A helix proline anchors this site on the DUF1524 domain-containing protein from Moraxella catarrhalis: the starting nanobody presses aromatic side chains against it and hydrogen-bonds to its backbone. All structures and binding effects here are computed, not measured.

Target: MVNGKPHVIDPLTGKLEDATKYKVAVDHILPKSYFTKESRFSQLPKEVQNSIMNSPDNLQPMLHSANSSKGSKIEFNNSGWETWREQKVNAGYKAYLKRTQDETAKKLQLEYKKHGIK

Starting nanobody: QVQLQESGGGLVQPGGSLRLSCAASGRQNNAGYGSWFRQAPGKEREFVAVAAVFEVEIFYADSVQGRFTVSRDDAKNTVYLQMNSLKPEDTAVYYCAIKHQFMKMIQFNYWGQGTQVTVSA

The predicted pose of the binder on its target:
């Protein structure tokens, strides 16, 4: 099917697209700013901080321009990353972002418990 | 399916250097992106580095920042981890991983078998 060519999900269609001719970035699905704005985060050991932010589940390849548009937006409530290139971000893709962001935030809360941080 | 094979590990003295390679074979669709993790005996696997193929953003763990560099050879579908100024605390099995993405937002992380790095006098 795919033979060594990079692919990413197109945020507008929700479909897997060949990214060979495009600039691809590393996206933190739950953005790094979410962690750094959390006052308790700095109390975790540095290794734990890095491992949760950069968990494989919280990382994805993404078109660079799409990643720039997403920025630090989070899919909490009924808002988040709404448009890119003047088009609506795919609803299924927004749901994926939300699920992943929620799961990663839950992992962070578990780390706080594990390390006795309130 | 995707197979990842790490190589380049070995025994080195403190201050030395090693270059690890991660070669991907089989069906892969995220070859433009790669990550490195390591696991010392009795410890949990920890993050080392992640980069996209076009090097727009590269992230390193604080403990390796300035000493380790990730790079990629697209023609060989291979990701490298250059490890300089090695310390005994860098001793671990090193793993590479990629994310394979599917329709309907199904994604899997694939891991290599690991390569041992030992830093000791």
């Amino acid at each position: 099917m795919v033979n060594g060519k990079p692919h990413v999900i197109d945020p507008l269609t929700g479909k897997l697209e060949d990214a060979t001719k495009y600039k691809v970035a590393v996206d933190h699905i739950l953005p790094k700013s979410y962690f750094t704005k959390e006052s308790r985060f700095s109390q975790l050991p540095k290794e734990v901080q890095n491992s949760i932010m950069n968990s494989p589940d919280n990382l994805q390849p993404m078109l660079h321009s799409a990643n720039s548009s997403k920025g630090s937006k989070i899919e909490f409530n009924n808002s988040g990353w709404e448009t890119w290139r003047e088009q609506k971000v795919n609803a299924g893709y927004k749901a994926y972002l939300k699920r992943t962001q929620d799961e990663t935030a839950k992992k962070l809360q578990l780390e706080y418990k594990k390390h006795g941080i309130k | 399916q995707v197979q990842l094979q790490e190589s380049g590990g070995g025994l080195v003295q403190p201050g030395g250097s090693l270059r690890l390679s991660c070669a991907a074979s089989g069906r892969q669709n995220n070859a433009g992106y790669g990550s490195w993790f390591r696991q010392a005996p009795g410890k949990e696997r920890e993050f080392v580095a992640v980069a996209a193929v076009f090097e727009v953003e590269i992230f390193y763990a604080d403990s390796v920042q300035g000493r380790f560099t990730v790079s990629r050879d697209d023609a060989k579908n291979t990701v490298y981890l250059q490890m300089n100024s090695l310390k005994p605390e860098d001793t671990a099995v090193y793993y590479c991983a990629i994310k394979h993405q599917f329709m309907k937002m199904i994604q899997f992380n694939y891991w290599g078998q690991g390569t041992q790095v030992t830093v000791s006098a």

Numbering runs sequentially along each chain, not by an antibody scheme. The proline is target P56, met by binder F37, K99, N109 and W111. Every swap is in the binder, and each variant is compared with the working design, the best so far.

## Variant 1: positions 33 and 107

Y33->G removes a CDR1 ring lying against target V26 and P61, while Q107->H replaces a CDR3 glutamine hydrogen-bonded to target Y96. The variant ranks far lower, with no reliable pose. Losing the ring probably uncovers a nonpolar patch, though histidine may also miss the hydrogen bond.

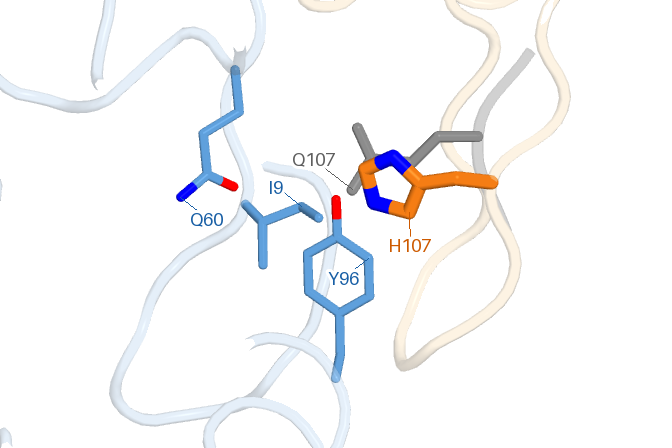
Q107->H near target I9, Q60 and Y96, with the old side chain gray, the new one orange and target residues blue. Here and below, any dashes link polar atoms that lie close in one sampled model; the text goes by what most predictions agree on, which may be fewer bonds.

## Variant 2: positions 59 and 103

F59->S shrinks a CDR2 residue resting on target V26 and H28, and M103->I changes a CDR3 residue grazing target L16. This is a better predicted binder and becomes the working design. S59 only brushes target K32, I103 has no steady partner, and binder V50 and V56 lose some packing, so the contacts do not explain the gain.

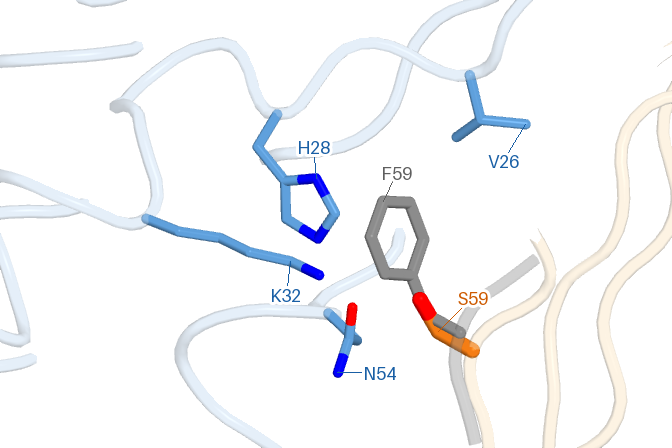
F59->S beside target V26, H28, K32 and N54.

## Variant 3: positions 32 and 59

G32->S adds a side chain where CDR1 skims target V24, and S59->F replaces the serine near target K32. The pair is inferior by the score. S32 hydrogen-bonds to the target's H7 backbone and meets its P61, while F59 regains target V26 and H28. Binder Y33 loses target V26, so the returning ring may compete with it, though neither swap is isolated.

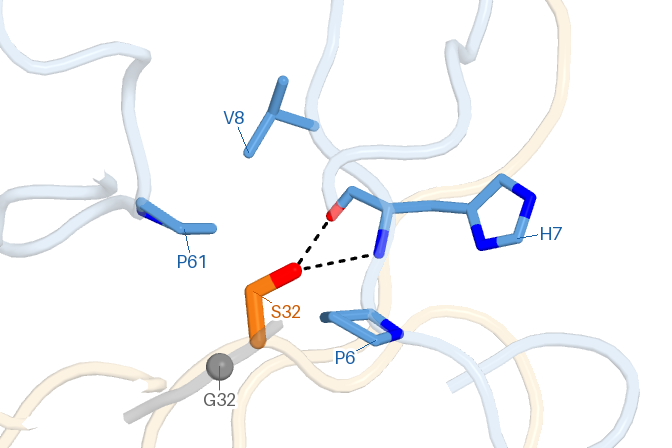
G32->S among target P6, H7, V8 and P61.

## Variant 4: positions 29 and 55

N29->L alters a CDR1 residue lightly touching target M1, H7 and L16. E55->T changes a CDR2 residue with no steady contact. The result ranks much lower and cannot be placed confidently. Such sparse contacts explain little, though loop shape may be involved.

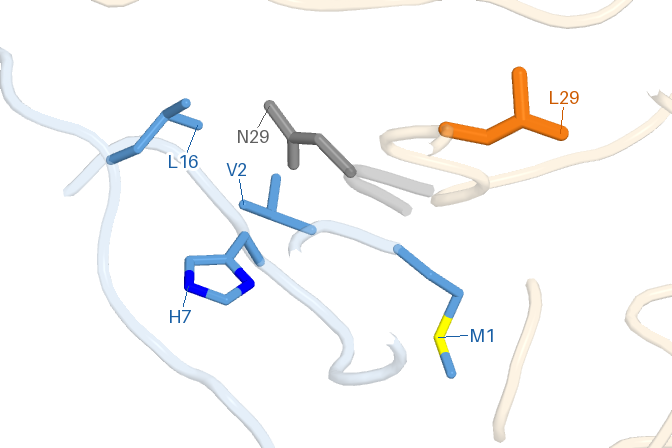
N29->L near target M1, V2, H7 and L16.

## Variant 5: positions 30 and 51

N30->D puts a charge on a CDR1 residue that lies against target M1 and pairs backbone to backbone with target H7. A51->L enlarges a CDR2 residue just reaching target V26. Predicted binding is far poorer, and the pose is uncertain. Partly burying a carboxylate could be costly, or leucine could crowd the base of CDR2.

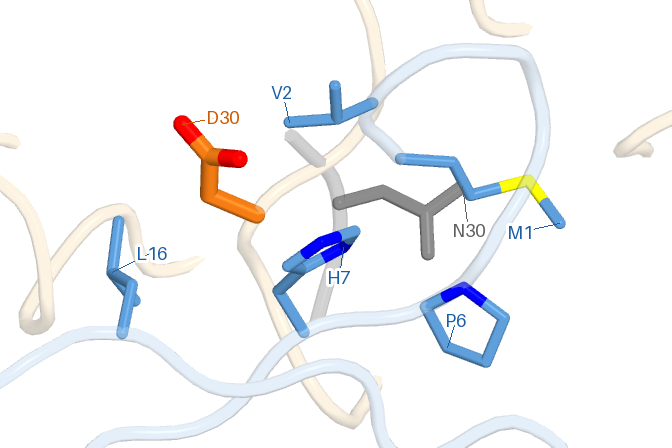
N30->D overlaid on the earlier pose, near target M1, P6 and H7.

## Variant 6: positions 28 and 30

Q28->I and N30->G change CDR1 residues that both contact target M1, with N30 also bonding to the target's H7 backbone. By the score this is far inferior, and no dependable pose emerges. Glycine can still make backbone bonds, but its flexibility may loosen the loop that presents them.

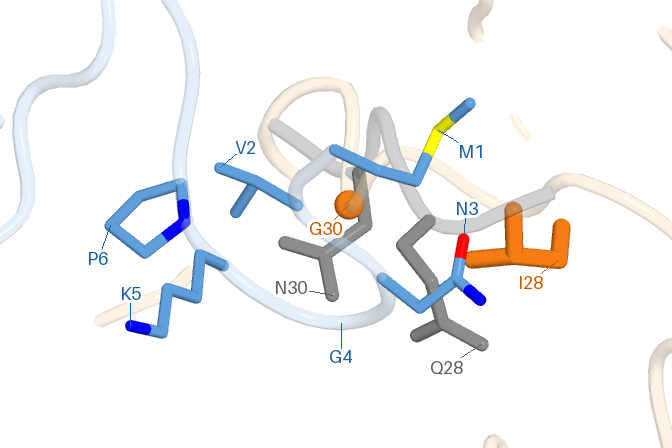
N30->G and Q28->I along target M1 through P6.

## Variant 7: positions 29, 31 and 105

N29->L and A31->W alter CDR1 residues that graze target H7 and its surroundings. M105->I changes a CDR3 methionine nestled among target I9, G14, G92, Y93 and Y96. The variant ranks far lower, without a trustworthy pose. Branched isoleucine may fit that pocket less well than flexible methionine, but either CDR1 swap could also be responsible.

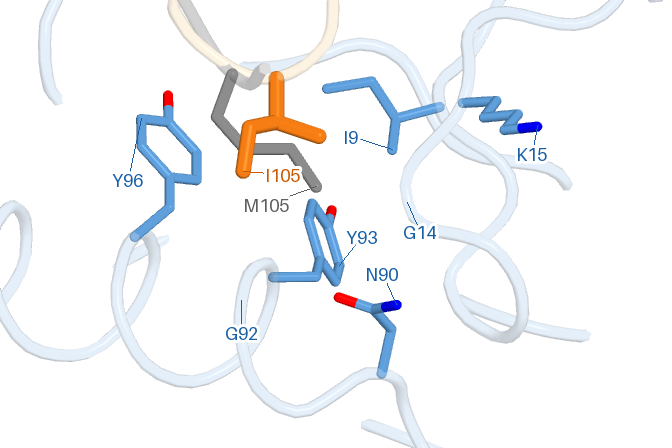
M105->I among target I9, G14, G92, Y93 and Y96.

## Variant 8: positions 99 and 105

K99->P replaces a CDR3 lysine that hydrogen-bonds to the backbone of target P56 and L59, and M105->I again changes the pocket methionine. This is a much poorer predicted binder, with no settled placement. Proline cannot donate those bonds and restricts the backbone, plausibly adding to any cost from isoleucine.

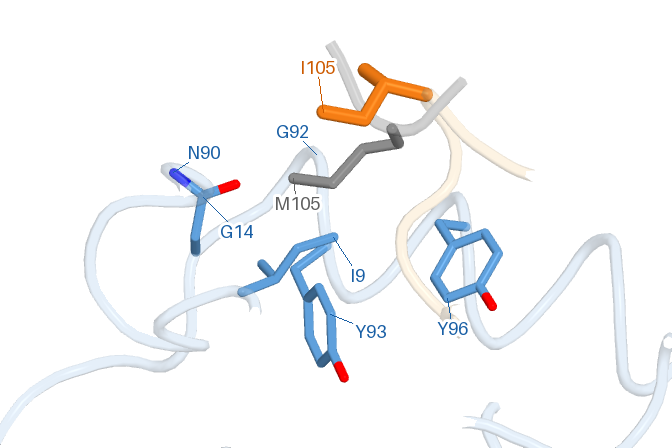
M105->I overlaid on the earlier pose, near target I9, Y93 and Y96.

## Variant 9: positions 28 and 105

Q28->M changes a contact with target M1, while M105->E changes the residue lodged by target I9, Y93 and Y96. The design ranks far below the working one, and its pose is unresolved. A charge in a largely nonpolar pocket is the likelier problem, although the swaps are not separated.

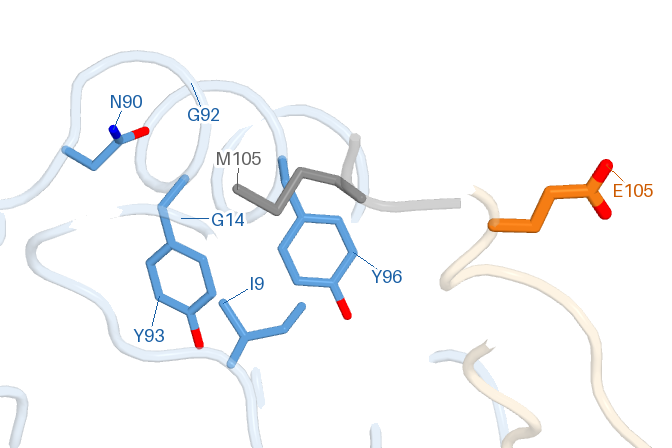
M105->E overlaid on the earlier pose, near target I9, Y93 and Y96.

## Variant 10: positions 30, 52 and 59

N30->Q lengthens the residue paired with target H7, A52->G removes a CDR2 methyl touching target A25, and S59->D places an acid near target K32. The combination is far inferior by the score and yields no convincing pose. Disturbing both loops may outweigh any attraction to the lysine.

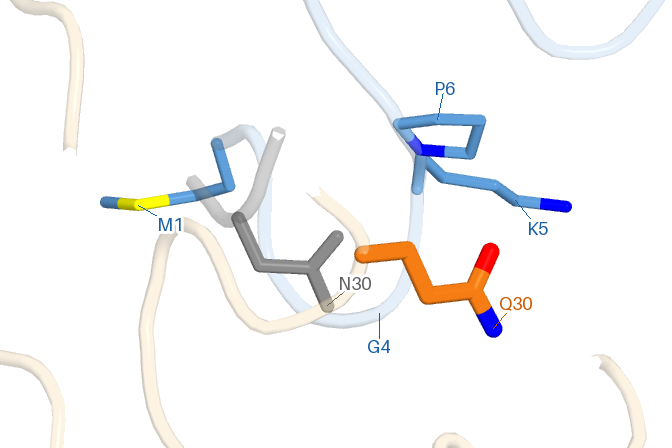
N30->Q beside target M1, G4, K5 and P6.

## Variant 11: positions 30, 31 and 109

N30->S and A31->G trim CDR1 beside target H7. In CDR3, N109->F replaces an amide that rests on target P56 and hydrogen-bonds to target D57. Predicted binding is much poorer, with no reliable pose. CDR1 may become too mobile, or the phenyl ring may sit badly beside the aspartate.

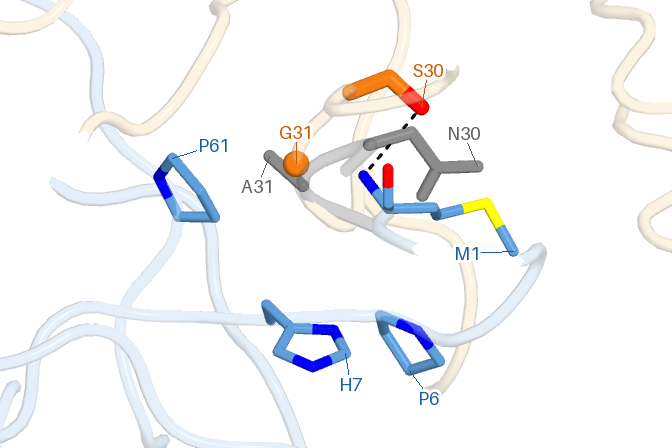
N30->S and A31->G near target M1, P6, H7 and P61.

## Variant 12: positions 32, 59 and 101

G32->S and S59->Q extend residues that only brush target V24 and K32, respectively. Q101->Y enlarges a CDR3 residue lying on target I9 and P61. This variant ranks higher, and all three swaps carry forward.

S32 bonds to the target's H7 backbone and sits against its P6 and P61. Q59 hydrogen-bonds to target K32, and Y101 adds target L16, although binder D62 loses its salt bridge to target K46. New hydrogen bonds and wider nonpolar coverage probably help together. S32 also appears in variant 3, so it does not guarantee a gain.

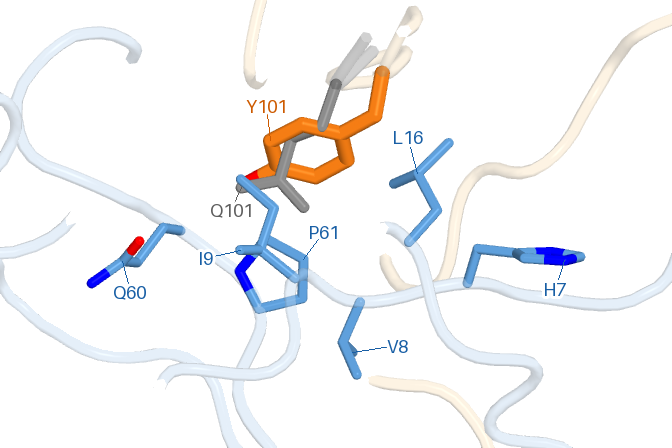
Q101->Y among target H7, I9, L16 and P61.

## Variant 13: positions 26, 32 and 54

G26->L changes a CDR1 glycine grazing target N3, S32->I replaces the serine tucked against target P6, H7 and P61, and F54->W enlarges a CDR2 ring on target P6 and T20. The result is far inferior by the score and lacks a credible pose. Every swap adds bulk and isoleucine has no hydroxyl, so crowding or a lost hydrogen bond is plausible.

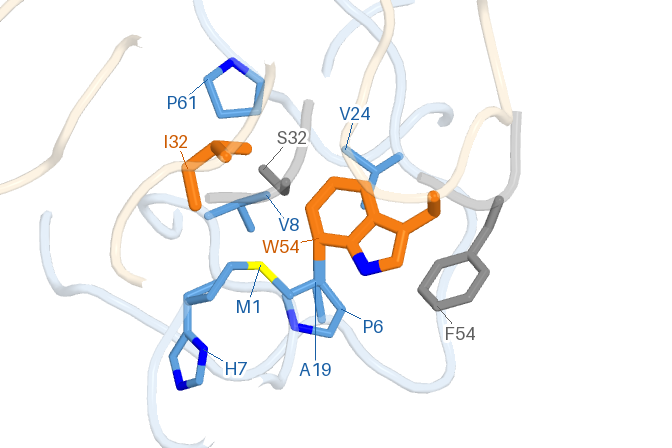
S32->I and F54->W near target P6, H7, V24 and P61.

## Variant 14: positions 50 and 103

V50->I enlarges a CDR2 contact with target V26, and I103->M restores methionine at a position with no steady partner. The variant ranks much lower. I50 adds target L59 and M103 stays unengaged, but binder N30 loses its backbone pairing and packing with target H7. The extra bulk may shift the binder enough to disengage that part of CDR1.

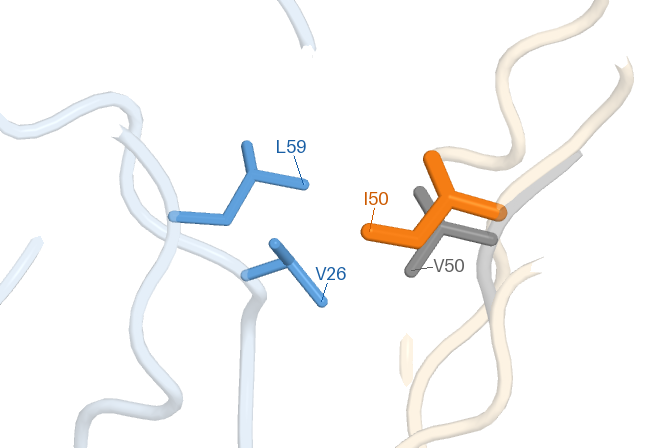
V50->I beside target V26 and L59.

## Variant 15: positions 52 and 54

A52->L adds bulk against target V24, while F54->S removes the ring on target P6 and T20. This makes a far poorer predicted binder. L52 spreads over target V24, A25, V26 and P61, but binder Y33 and V50 lose target V26, and S54 merely skims target V24. Leucine may displace its neighbors just as the aromatic contact disappears.

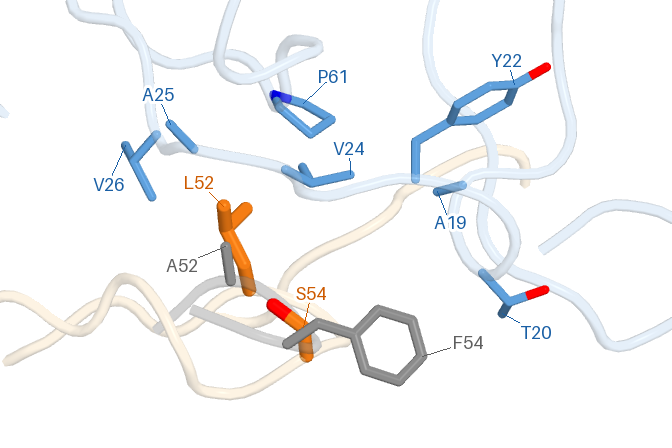
A52->L and F54->S near target T20, V24, A25, V26 and P61.

## Variant 16: positions 30, 59 and 101

N30->S shortens the partner of target H7, Q59->F removes the amide bonded to target K32, and Y101->L replaces the ring on target I9, L16 and P61. The set ranks lower. S30 loses the backbone pairing, F59 leans on target H28, and L101 covers target V8, I9 and L16. The lost pairing is a plausible cause, as is F59, which variant 3 shares.

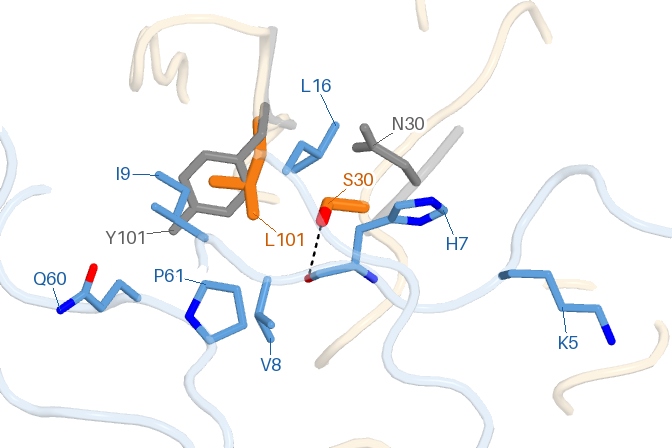
Y101->L and N30->S near target H7, V8, I9 and L16.

## Variant 17: positions 32 and 101

S32->T adds a methyl beside target P6, H7 and P61, and Y101->K puts a charge where tyrosine covers target I9, L16 and P61. By the score the pair is greatly inferior, and its placement is uncertain. Lysine probably suits that greasy patch poorly, and threonine's branch may crowd a tight spot.

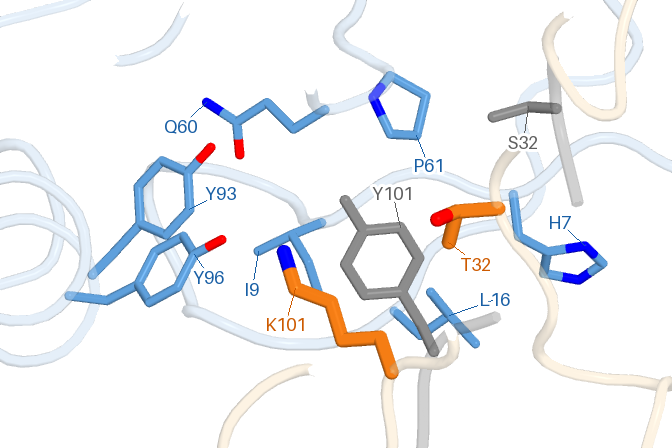
Y101->K and S32->T near target H7, I9, L16 and P61.

## Variant 18: positions 101 and 109

Y101->L again replaces the ring on target I9, L16 and P61. N109->Q lengthens the amide that touches target P56 and bonds to target D57. This is a far better predicted binder and becomes the working design.

L101 settles against target H7, V8 and L16, while Q109 keeps target P56 but drops the hydrogen bond. Binder framework residues C22 and A24 pick up target M1. Leucine may let the target's N-terminal stretch seat more closely, but it also appears in variant 16, so the gain may depend on Q109 or on keeping N30 and Q59.

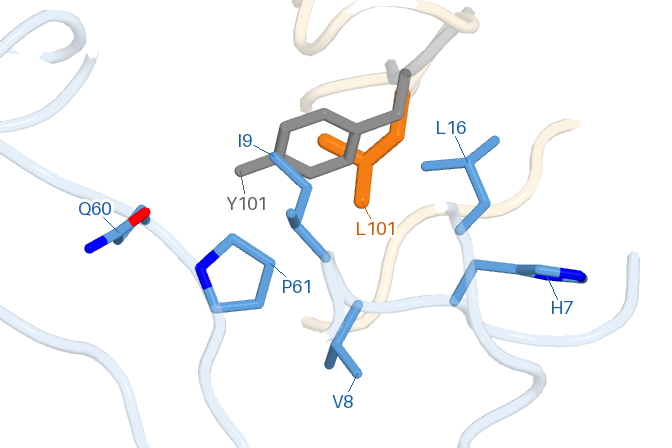
Y101->L among target H7, V8, I9 and L16.

## What this target wants

Variant 18 is the overall best and ranks far above the start, carrying G32->S, F59->Q, Q101->L, M103->I and N109->Q.

Final sequence: QVQLQESGGGLVQPGGSLRLSCAASGRQNNASYGSWFRQAPGKEREFVAVAAVFEVEIQYADSVQGRFTVSRDDAKNTVYLQMNSLKPEDTAVYYCAIKHLFIKMIQFQYWGQGTQVTVSA

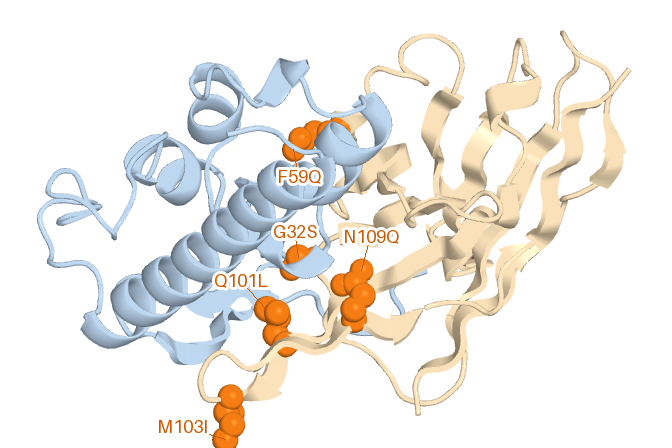
The whole final complex, with the target pale blue, the binder pale orange and side chains that differ from the start as orange spheres.

The final interface is predicted confidently, though target M1 reaches binder C22 and C96, which normally form a buried disulfide, so that detail deserves caution. Since swaps always come in groups, preferences at single positions remain inferences.

The predictions favor a binder that hydrogen-bonds to the target's backbone. Binder N30 and a small, polar S32 do this at target H7, binder K99 at target P56 and L59, and binder Q59, in the final model, at target V26.

They also favor nonpolar side chains sized to each patch: Y33 over target V26 and P61, F54 on target P6, L101 by target V8 and L16, and flexible M105 among target I9, Y93 and Y96. Compact V50 and A52 suit the target strand bearing V24 and V26, while binder F37, Q109 and W111 surround target P56.

The changes to avoid, by these predictions, are charge at binder positions 101 or 105, branching at 32, added bulk at 50 to 52, phenylalanine at 59 or 109, and the loss of N30, Y33 or K99.